Student: What does a binder face on this phosphoesterase from a Clostridiales bacterium, where oily side chains lie right beside charged ones? Here are the sequences.

Target: MKILVFSDSHGERELMKSLIIAQNPDMVLHLGDYIADMTAIKGQFKAIDIRGVRGNCDGKTNAADSLYFNIEGKNIFMTHGHDYQVKIGYKRIFTAASEKNADILLFGHTHKALRDMAGGIQILNPGSIGKGRRRSYGIIEIDCGDIKTQIQTA

Starting minibinder: QSPGEQIRFAAMQYEIERASADELREMLEKFRSGEIAIENGFSEESVKELIAYAEAALKRVEAQ

The two are predicted to dock like this:
């Protein structure tokens, strides 16, 4: 099971499309700002499970503020992070992930890539895939109950 | 304090907030011995803050 994680695309669409083609994932997750960027290219990838959440800069959208779901026996909690004040600190978002029994916590908003493990939870902020100095995205691989995460510079 | 240290710090605070009095005493022993700092890559300043946090939690639990 191979998952790509994008966040904070802010109008960038072609790079995400190119990466999806090159990486050939089973799933794509978009953490917001702007979920519309993923929606705009989603139709080209009908065989790929694509999910997204709204960010603080997203306008009117039907996308949820957060998603919680099980993939390959692992619980994923994903949110943009603005509702948890991730620019100030991580106590709120870590508490939420813990109380939901998440195996994987995904958030964005800071534009700062982060990969760590704490309290048995794999934490990943893919950074921003949008135009800028340090563009990045995340890769999650789940195989036989093992979780591997990477941050890739784009 | 790096972002990774910050998230691990938040995780330790979560554990402290849920710990029994006996667990808090055990954690404080591990903080003071340096075991937790080594295992989690905490700075000396972070360990001092976590000790204070755990001591406050222990007082609250014992006051109940």
């Amino acid at each position: 099971m191979k998952i790509l994680v994008f966040s904070d695309s802010h109008g960038e669409r072609e790079l995400m499309k190119s990466l999806i083609i090159a990486q050939n994932p089973d799933m794509v997750l978009h953490l917001g700002d702007y979920i519309a960027d993923m929606t705009a290219i989603k139709g080209q990838f009908k065989a790929i499970d694509i999910r997204g959440v709204r960010g603080n800069c997203d306008g009117k959208t039907n996308a949820a503020d957060s998603l919680y779901f099980n993939i390959e026996g692992k619980n994923i909690f994903m949110t943009h992070g603005h509702d948890y004040q991730v620019k100030i600190g991580y106590k709120r978002i870590f508490t939420a992930a813990s109380e939901k029994n998440a195996d994987i916590l995904l958030f964005g908003h800071t534009h700062k890539a982060l990969r760590d493990m704490a309290g048995g939870i794999q934490i990943l902020n893919p950074g921003s895939i949008g135009k800028g100095r340090r563009r990045s995205y995340g890769i999650i691989e789940i195989d036989c109950g093992d979780i591997k995460t990477q941050i890739q510079t784009a | 304090q790096s972002p990774g240290e910050q998230i691990r710090f938040a995780a330790m605070q979560y554990e402290i907030e849920r710990a029994s009095a006996d667990e808090l005493r055990e954690m404080l022993e591990k903080f003071r011995s340096g075991e937790i700092a080594i295992e989690n890559g905490f700075s000396e300043e972070s360990v001092k803050e976590l000790i204070a946090y755990a001591e406050a939690a222990l007082k609250r639990v014992e006051a109940q």

Tutor: It has to cover the oily groups without stranding the charges. It starts with its first helix against target Tyr90, Phe94 and Asp116. All structures and binding effects here come from prediction rather than measurement.

Student: Could isoleucine in place of the binder's Ala11 tighten its hold?

Tutor: No, the predicted hold is far looser. Ala11 nestles against target Phe94 and Ala118, while the mutant has no reliable pose. A branched side chain probably lacks room there.

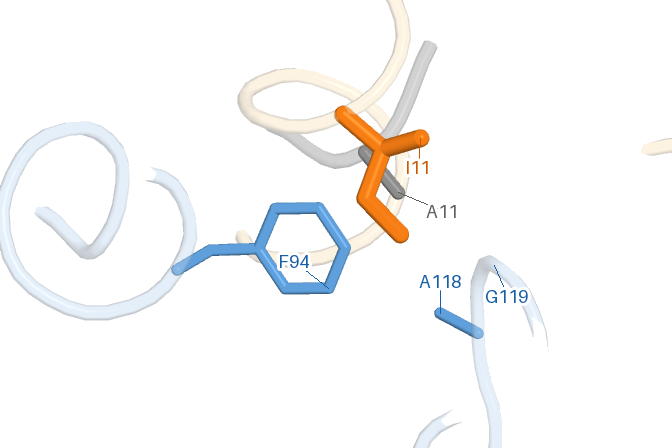
Isoleucine replacing Ala11 near Phe94 and Ala118, with the old side chain gray, the new one orange and target residues blue. Dashes in these pictures mark polar contacts in a single prediction; only those that persist from model to model count as bonds in the text.

Student: How would you rate tryptophan in place of Gln13?

Tutor: Beneficial, most likely. Glutamine only grazes target Lys91, whereas the broad indole ring lies against it, plausibly covering its hydrocarbon stem. Binder Glu17 loses its salt bridge to Lys91, and binder Arg18 gains one to target Glu99. This mutant becomes the baseline.

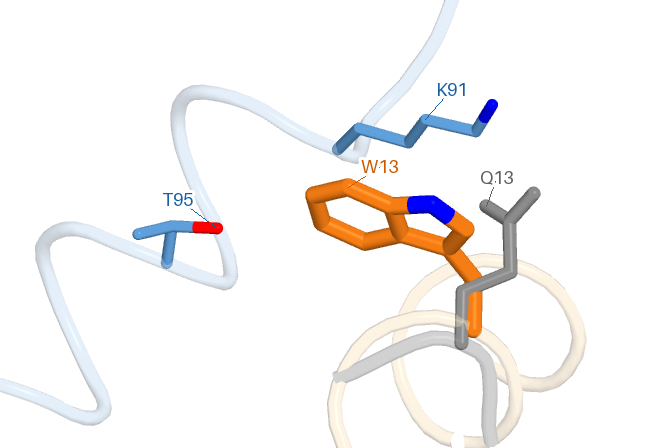
Tryptophan replacing Gln13 near target Lys91 and Thr95.

Student: Would serine in place of Arg8 compromise the hold?

Tutor: Yes, severely, the predictions say. Arg8 forms a salt bridge with target Asp116. Short, neutral serine cannot replace that pairing, which may explain why no dependable pose emerges.

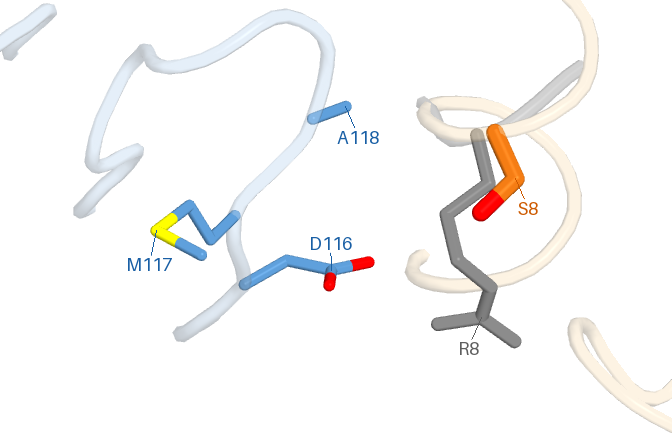
Serine replacing Arg8 near target Asp116 and Ala118.

Student: Could asparagine in place of Gly4 give a tighter hold?

Tutor: Yes, a tighter one is predicted. Glycine hardly reaches the target, but asparagine rests on its Leu114 and hydrogen-bonds to its Asp116 and the backbone of its Arg115. Binder Pro3 also gains contact with target Lys112, and binder Ile7 with Leu114. Asn4 joins Trp13 in the baseline.

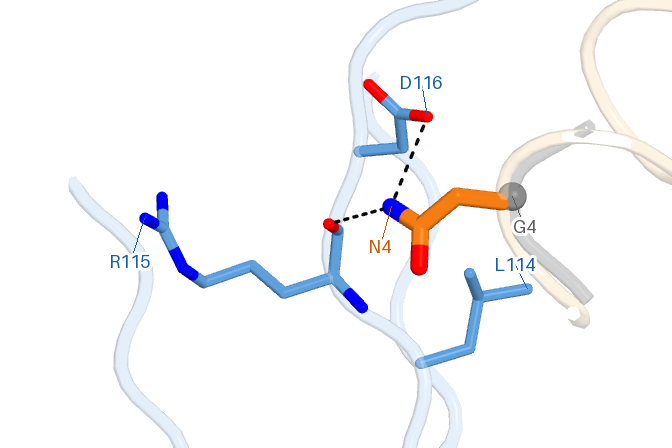
Asparagine replacing Gly4 near target Leu114, Arg115 and Asp116.

Student: How does glutamate in place of Pro3 rate?

Tutor: Probably beneficial. Like proline, it touches target Lys112 and Leu114, but its carboxylate adds a salt bridge to Lys112 and a hydrogen bond to target Tyr90. Glu3 is carried forward too.

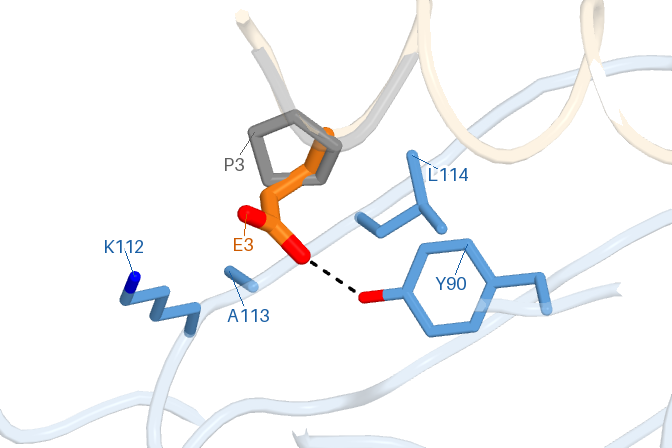
Glutamate replacing Pro3 near target Tyr90, Lys112 and Leu114.

Student: Would alanine in place of Glu23 weaken the hold?

Tutor: Unlikely; it probably stays about the same. This position is on the binder's second helix, and neither residue makes lasting contact with the target. The baseline keeps Glu23.

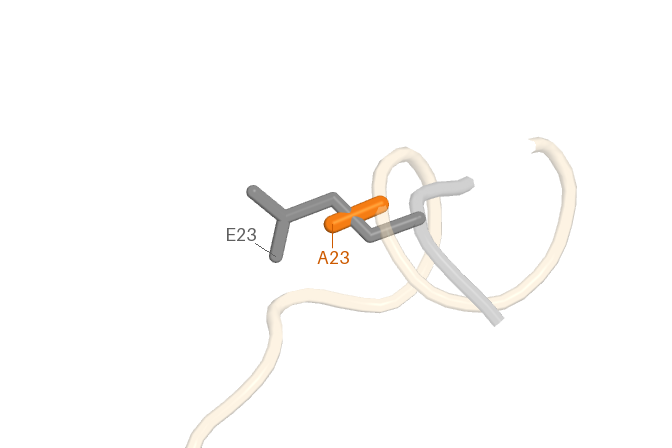
Alanine replacing Glu23, with no target residue close enough to draw.

Student: Could serine in place of Asn4 strengthen the grip?

Tutor: No, the predicted grip stays similar. Serine gives up the packing and the backbone bond to target Arg115, yet still hydrogen-bonds to target Asp116. That suggests the shared bond is the useful part. Asn4 stays.

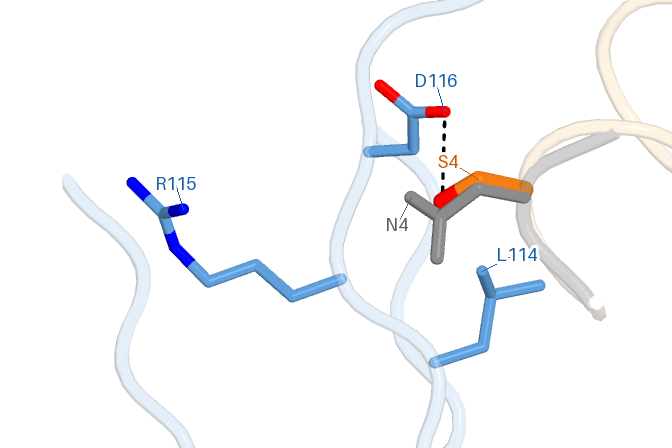
Serine replacing Asn4 near target Leu114, Arg115 and Asp116.

Student: What is your rating of phenylalanine in place of Ala11?

Tutor: Harmful, most likely, though less so than isoleucine. The ring keeps alanine's contacts with target Phe94 and Ala118 and reaches target Gly119. Both larger residues do worse, so I infer that this spot suits a small one.

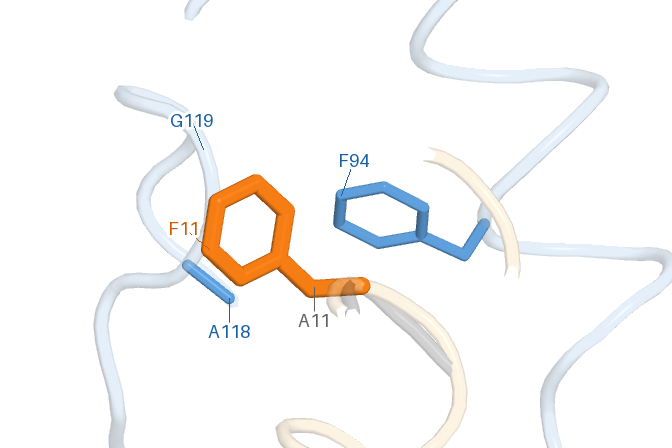
Phenylalanine replacing Ala11 near target Phe94, Ala118 and Gly119.

Student: Is tyrosine in place of Trp13 likely to compromise the hold?

Tutor: Yes, it likely does. Tyrosine still leans on target Lys91, but binder Tyr53, on the fourth helix, loses its hydrogen bond to that lysine. Perhaps the smaller ring positions Lys91 less well.

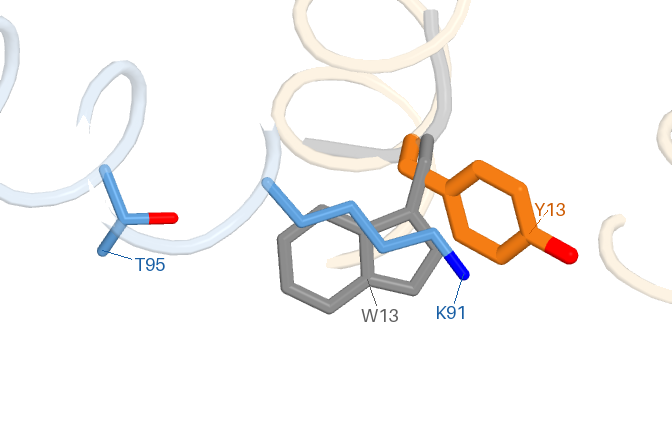
Tyrosine replacing Trp13 near target Lys91 and Thr95.

Student: Could leucine in place of Glu3 make for a firmer hold?

Tutor: No, the modelled hold is looser. Leucine touches target Lys112 but cannot form the salt bridge to it or the hydrogen bond to target Tyr90. Binder positions 3 and 4 also lose contact with target Leu114. With proline trailing glutamate as well, the carboxylate seems to be what matters.

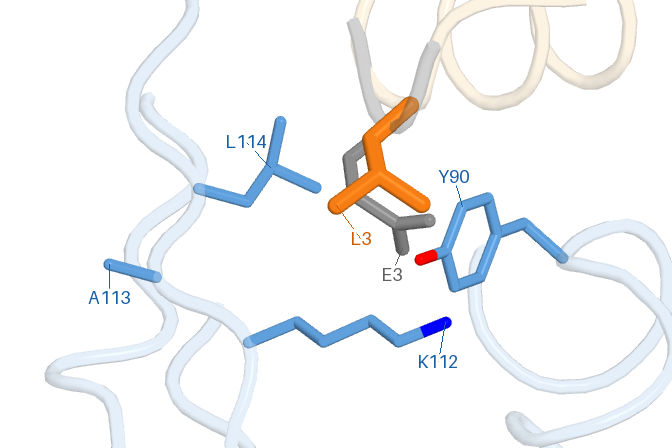
Leucine replacing Glu3 near target Tyr90, Lys112 and Leu114.

Student: How would you judge proline in place of Ile7?

Tutor: Very harmful, in all likelihood. Ile7 sits among target Tyr90, Leu114, Asp116 and Ile123. Proline loses the Asp116 contact, and binder Glu3 loses its bonds to Tyr90 and target Lys112. Lacking a backbone NH, proline may distort this end of the helix.

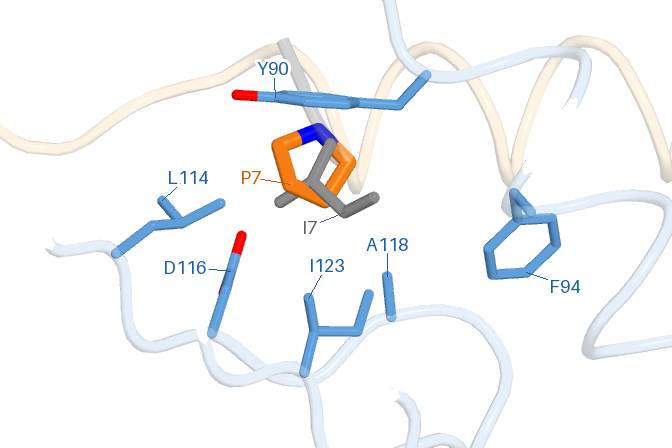
Proline replacing Ile7 near target Tyr90, Leu114, Asp116 and Ile123.

Student: Would lysine in place of Tyr14 undermine the hold?

Tutor: Yes, probably. Tyr14 lies across target Phe94, Thr95 and Ser98. Lysine gains a salt bridge to target Glu99 but leaves Thr95, and binder Tyr53's hydrogen bond to target Lys91 disappears. An exposed charge pair apparently cannot make up for the ring's packing.

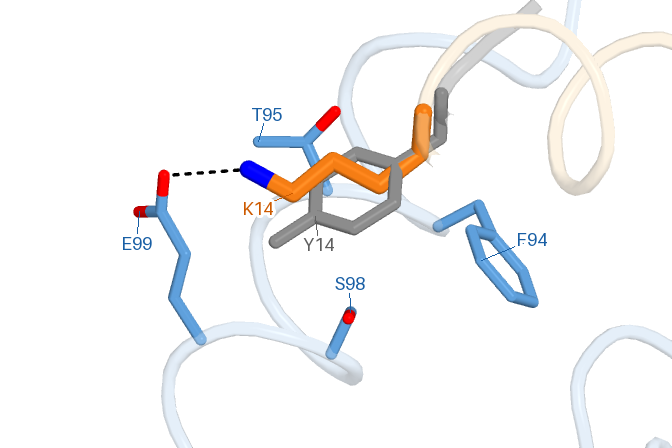
Lysine replacing Tyr14 near target Phe94, Thr95, Ser98 and Glu99.

Student: Could isoleucine in place of Trp13 tighten the hold?

Tutor: No, it is expected to loosen it. Isoleucine still meets target Lys91, and binder Glu17 regains its salt bridge there, but binder Ala10 loses touch with that lysine. Being hydrophobic seems insufficient without tryptophan's breadth.

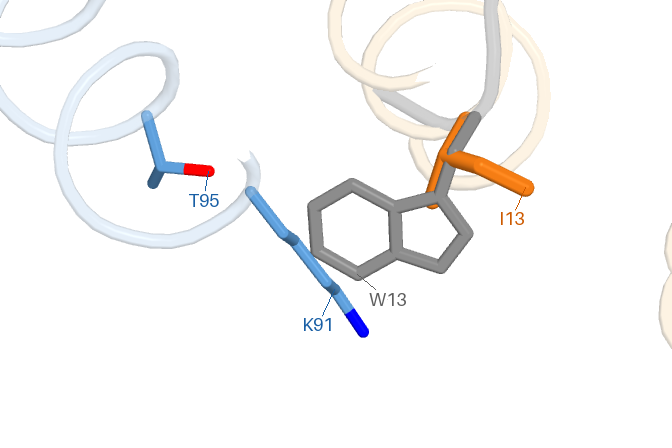
Isoleucine replacing Trp13 near target Lys91 and Thr95.

Student: How does leucine in place of Ala10 rate?

Tutor: Most likely very harmful. Alanine's methyl fits against target Tyr90 and Lys91, and with leucine the binder cannot be placed with confidence. The extra bulk may keep the helix from seating.

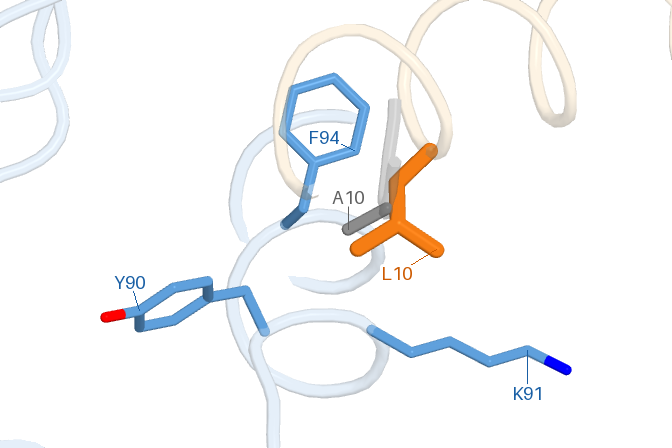
Leucine replacing Ala10 near target Tyr90, Lys91 and Phe94.

Student: Would lysine in place of Trp13 compromise the grip?

Tutor: Yes, the predicted loss is large. Unlike tryptophan, lysine makes no stable target contact, and binder Ala10 and Tyr53 lose their packing and hydrogen bond, respectively, with target Lys91. Repulsion between like charges is a plausible cause.

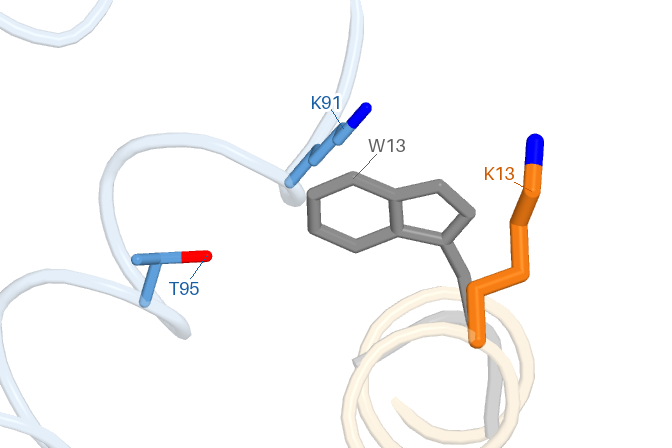
Lysine replacing Trp13 near target Lys91 and Thr95.

Student: Could phenylalanine in place of Ile7 give a tighter hold?

Tutor: No, a much looser one is predicted. The ring leaves target Asp116 and newly reaches target Ile93, Phe94, Leu105, Phe107 and Ala118. These contacts don't explain the loss, though fitting the ring so deep might strain the site.

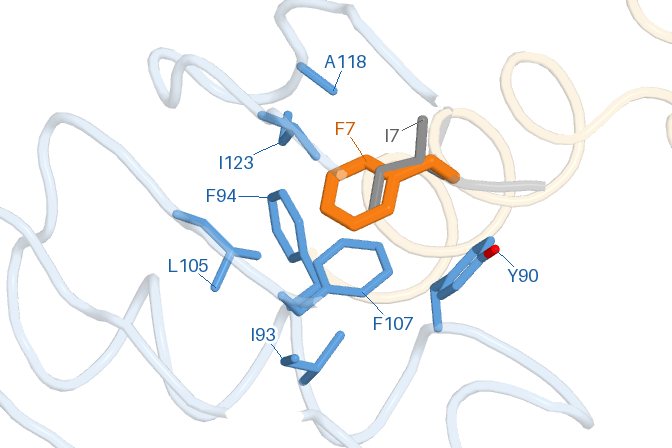
Phenylalanine replacing Ile7 among target Tyr90, Ile93, Phe94, Leu105, Phe107 and Ile123.

Student: How would you rate histidine in place of Ile7?

Tutor: Very harmful, most likely. Isoleucine's packing among target Tyr90, Leu114 and Ile123 gives way to no trustworthy pose. A polar ring probably matches this largely oily pocket in neither shape nor chemistry.

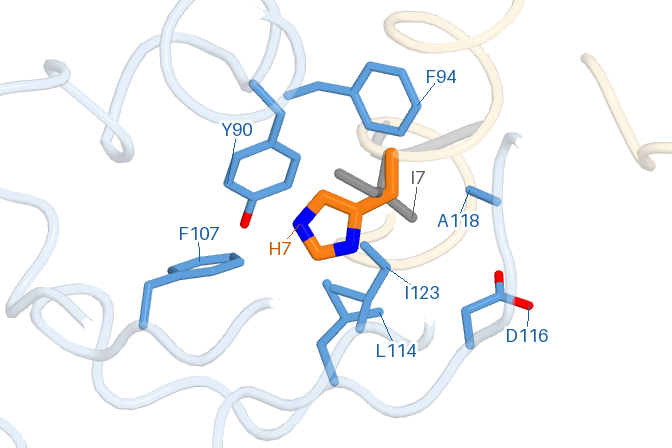
Histidine replacing Ile7, laid onto the earlier design's pose, near target Tyr90, Leu114, Asp116 and Ile123.

Student: Which design is best overall?

Tutor: The baseline carrying Glu3, Asn4 and Trp13. It is predicted to bind far better than the start, with a confidently modelled interface.

Its sequence: QSENEQIRFAAMWYEIERASADELREMLEKFRSGEIAIENGFSEESVKELIAYAEAALKRVEAQ

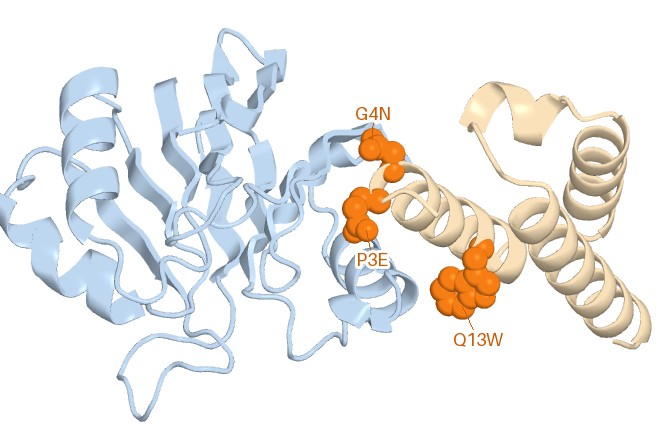
The whole final complex, with the target pale blue, the binder pale orange and side chains that differ from the start as orange spheres.

Student: So what does this target want from a binder?

Tutor: The predictions favor a first helix with a close-fitting nonpolar middle: isoleucine at position 7, in the pocket by target Tyr90, Leu114 and Ile123, and small alanines at 10 and 11. Beyond these, they favor broad rings, with Trp13 on target Lys91 and Tyr14 across target Phe94, Thr95 and Ser98. Near the helix's start they favor polar partners: Glu3 for target Lys112 and Tyr90, and Arg8 plus asparagine or serine at 4 for target Asp116.

They argue against bulk at 10 or 11, proline or aromatic rings at 7, lysine at 13 or 14, and giving up the charge at 3 or 8. Extra contacts alone do not make a better predicted binder here; each side chain has to suit the space and charge it meets.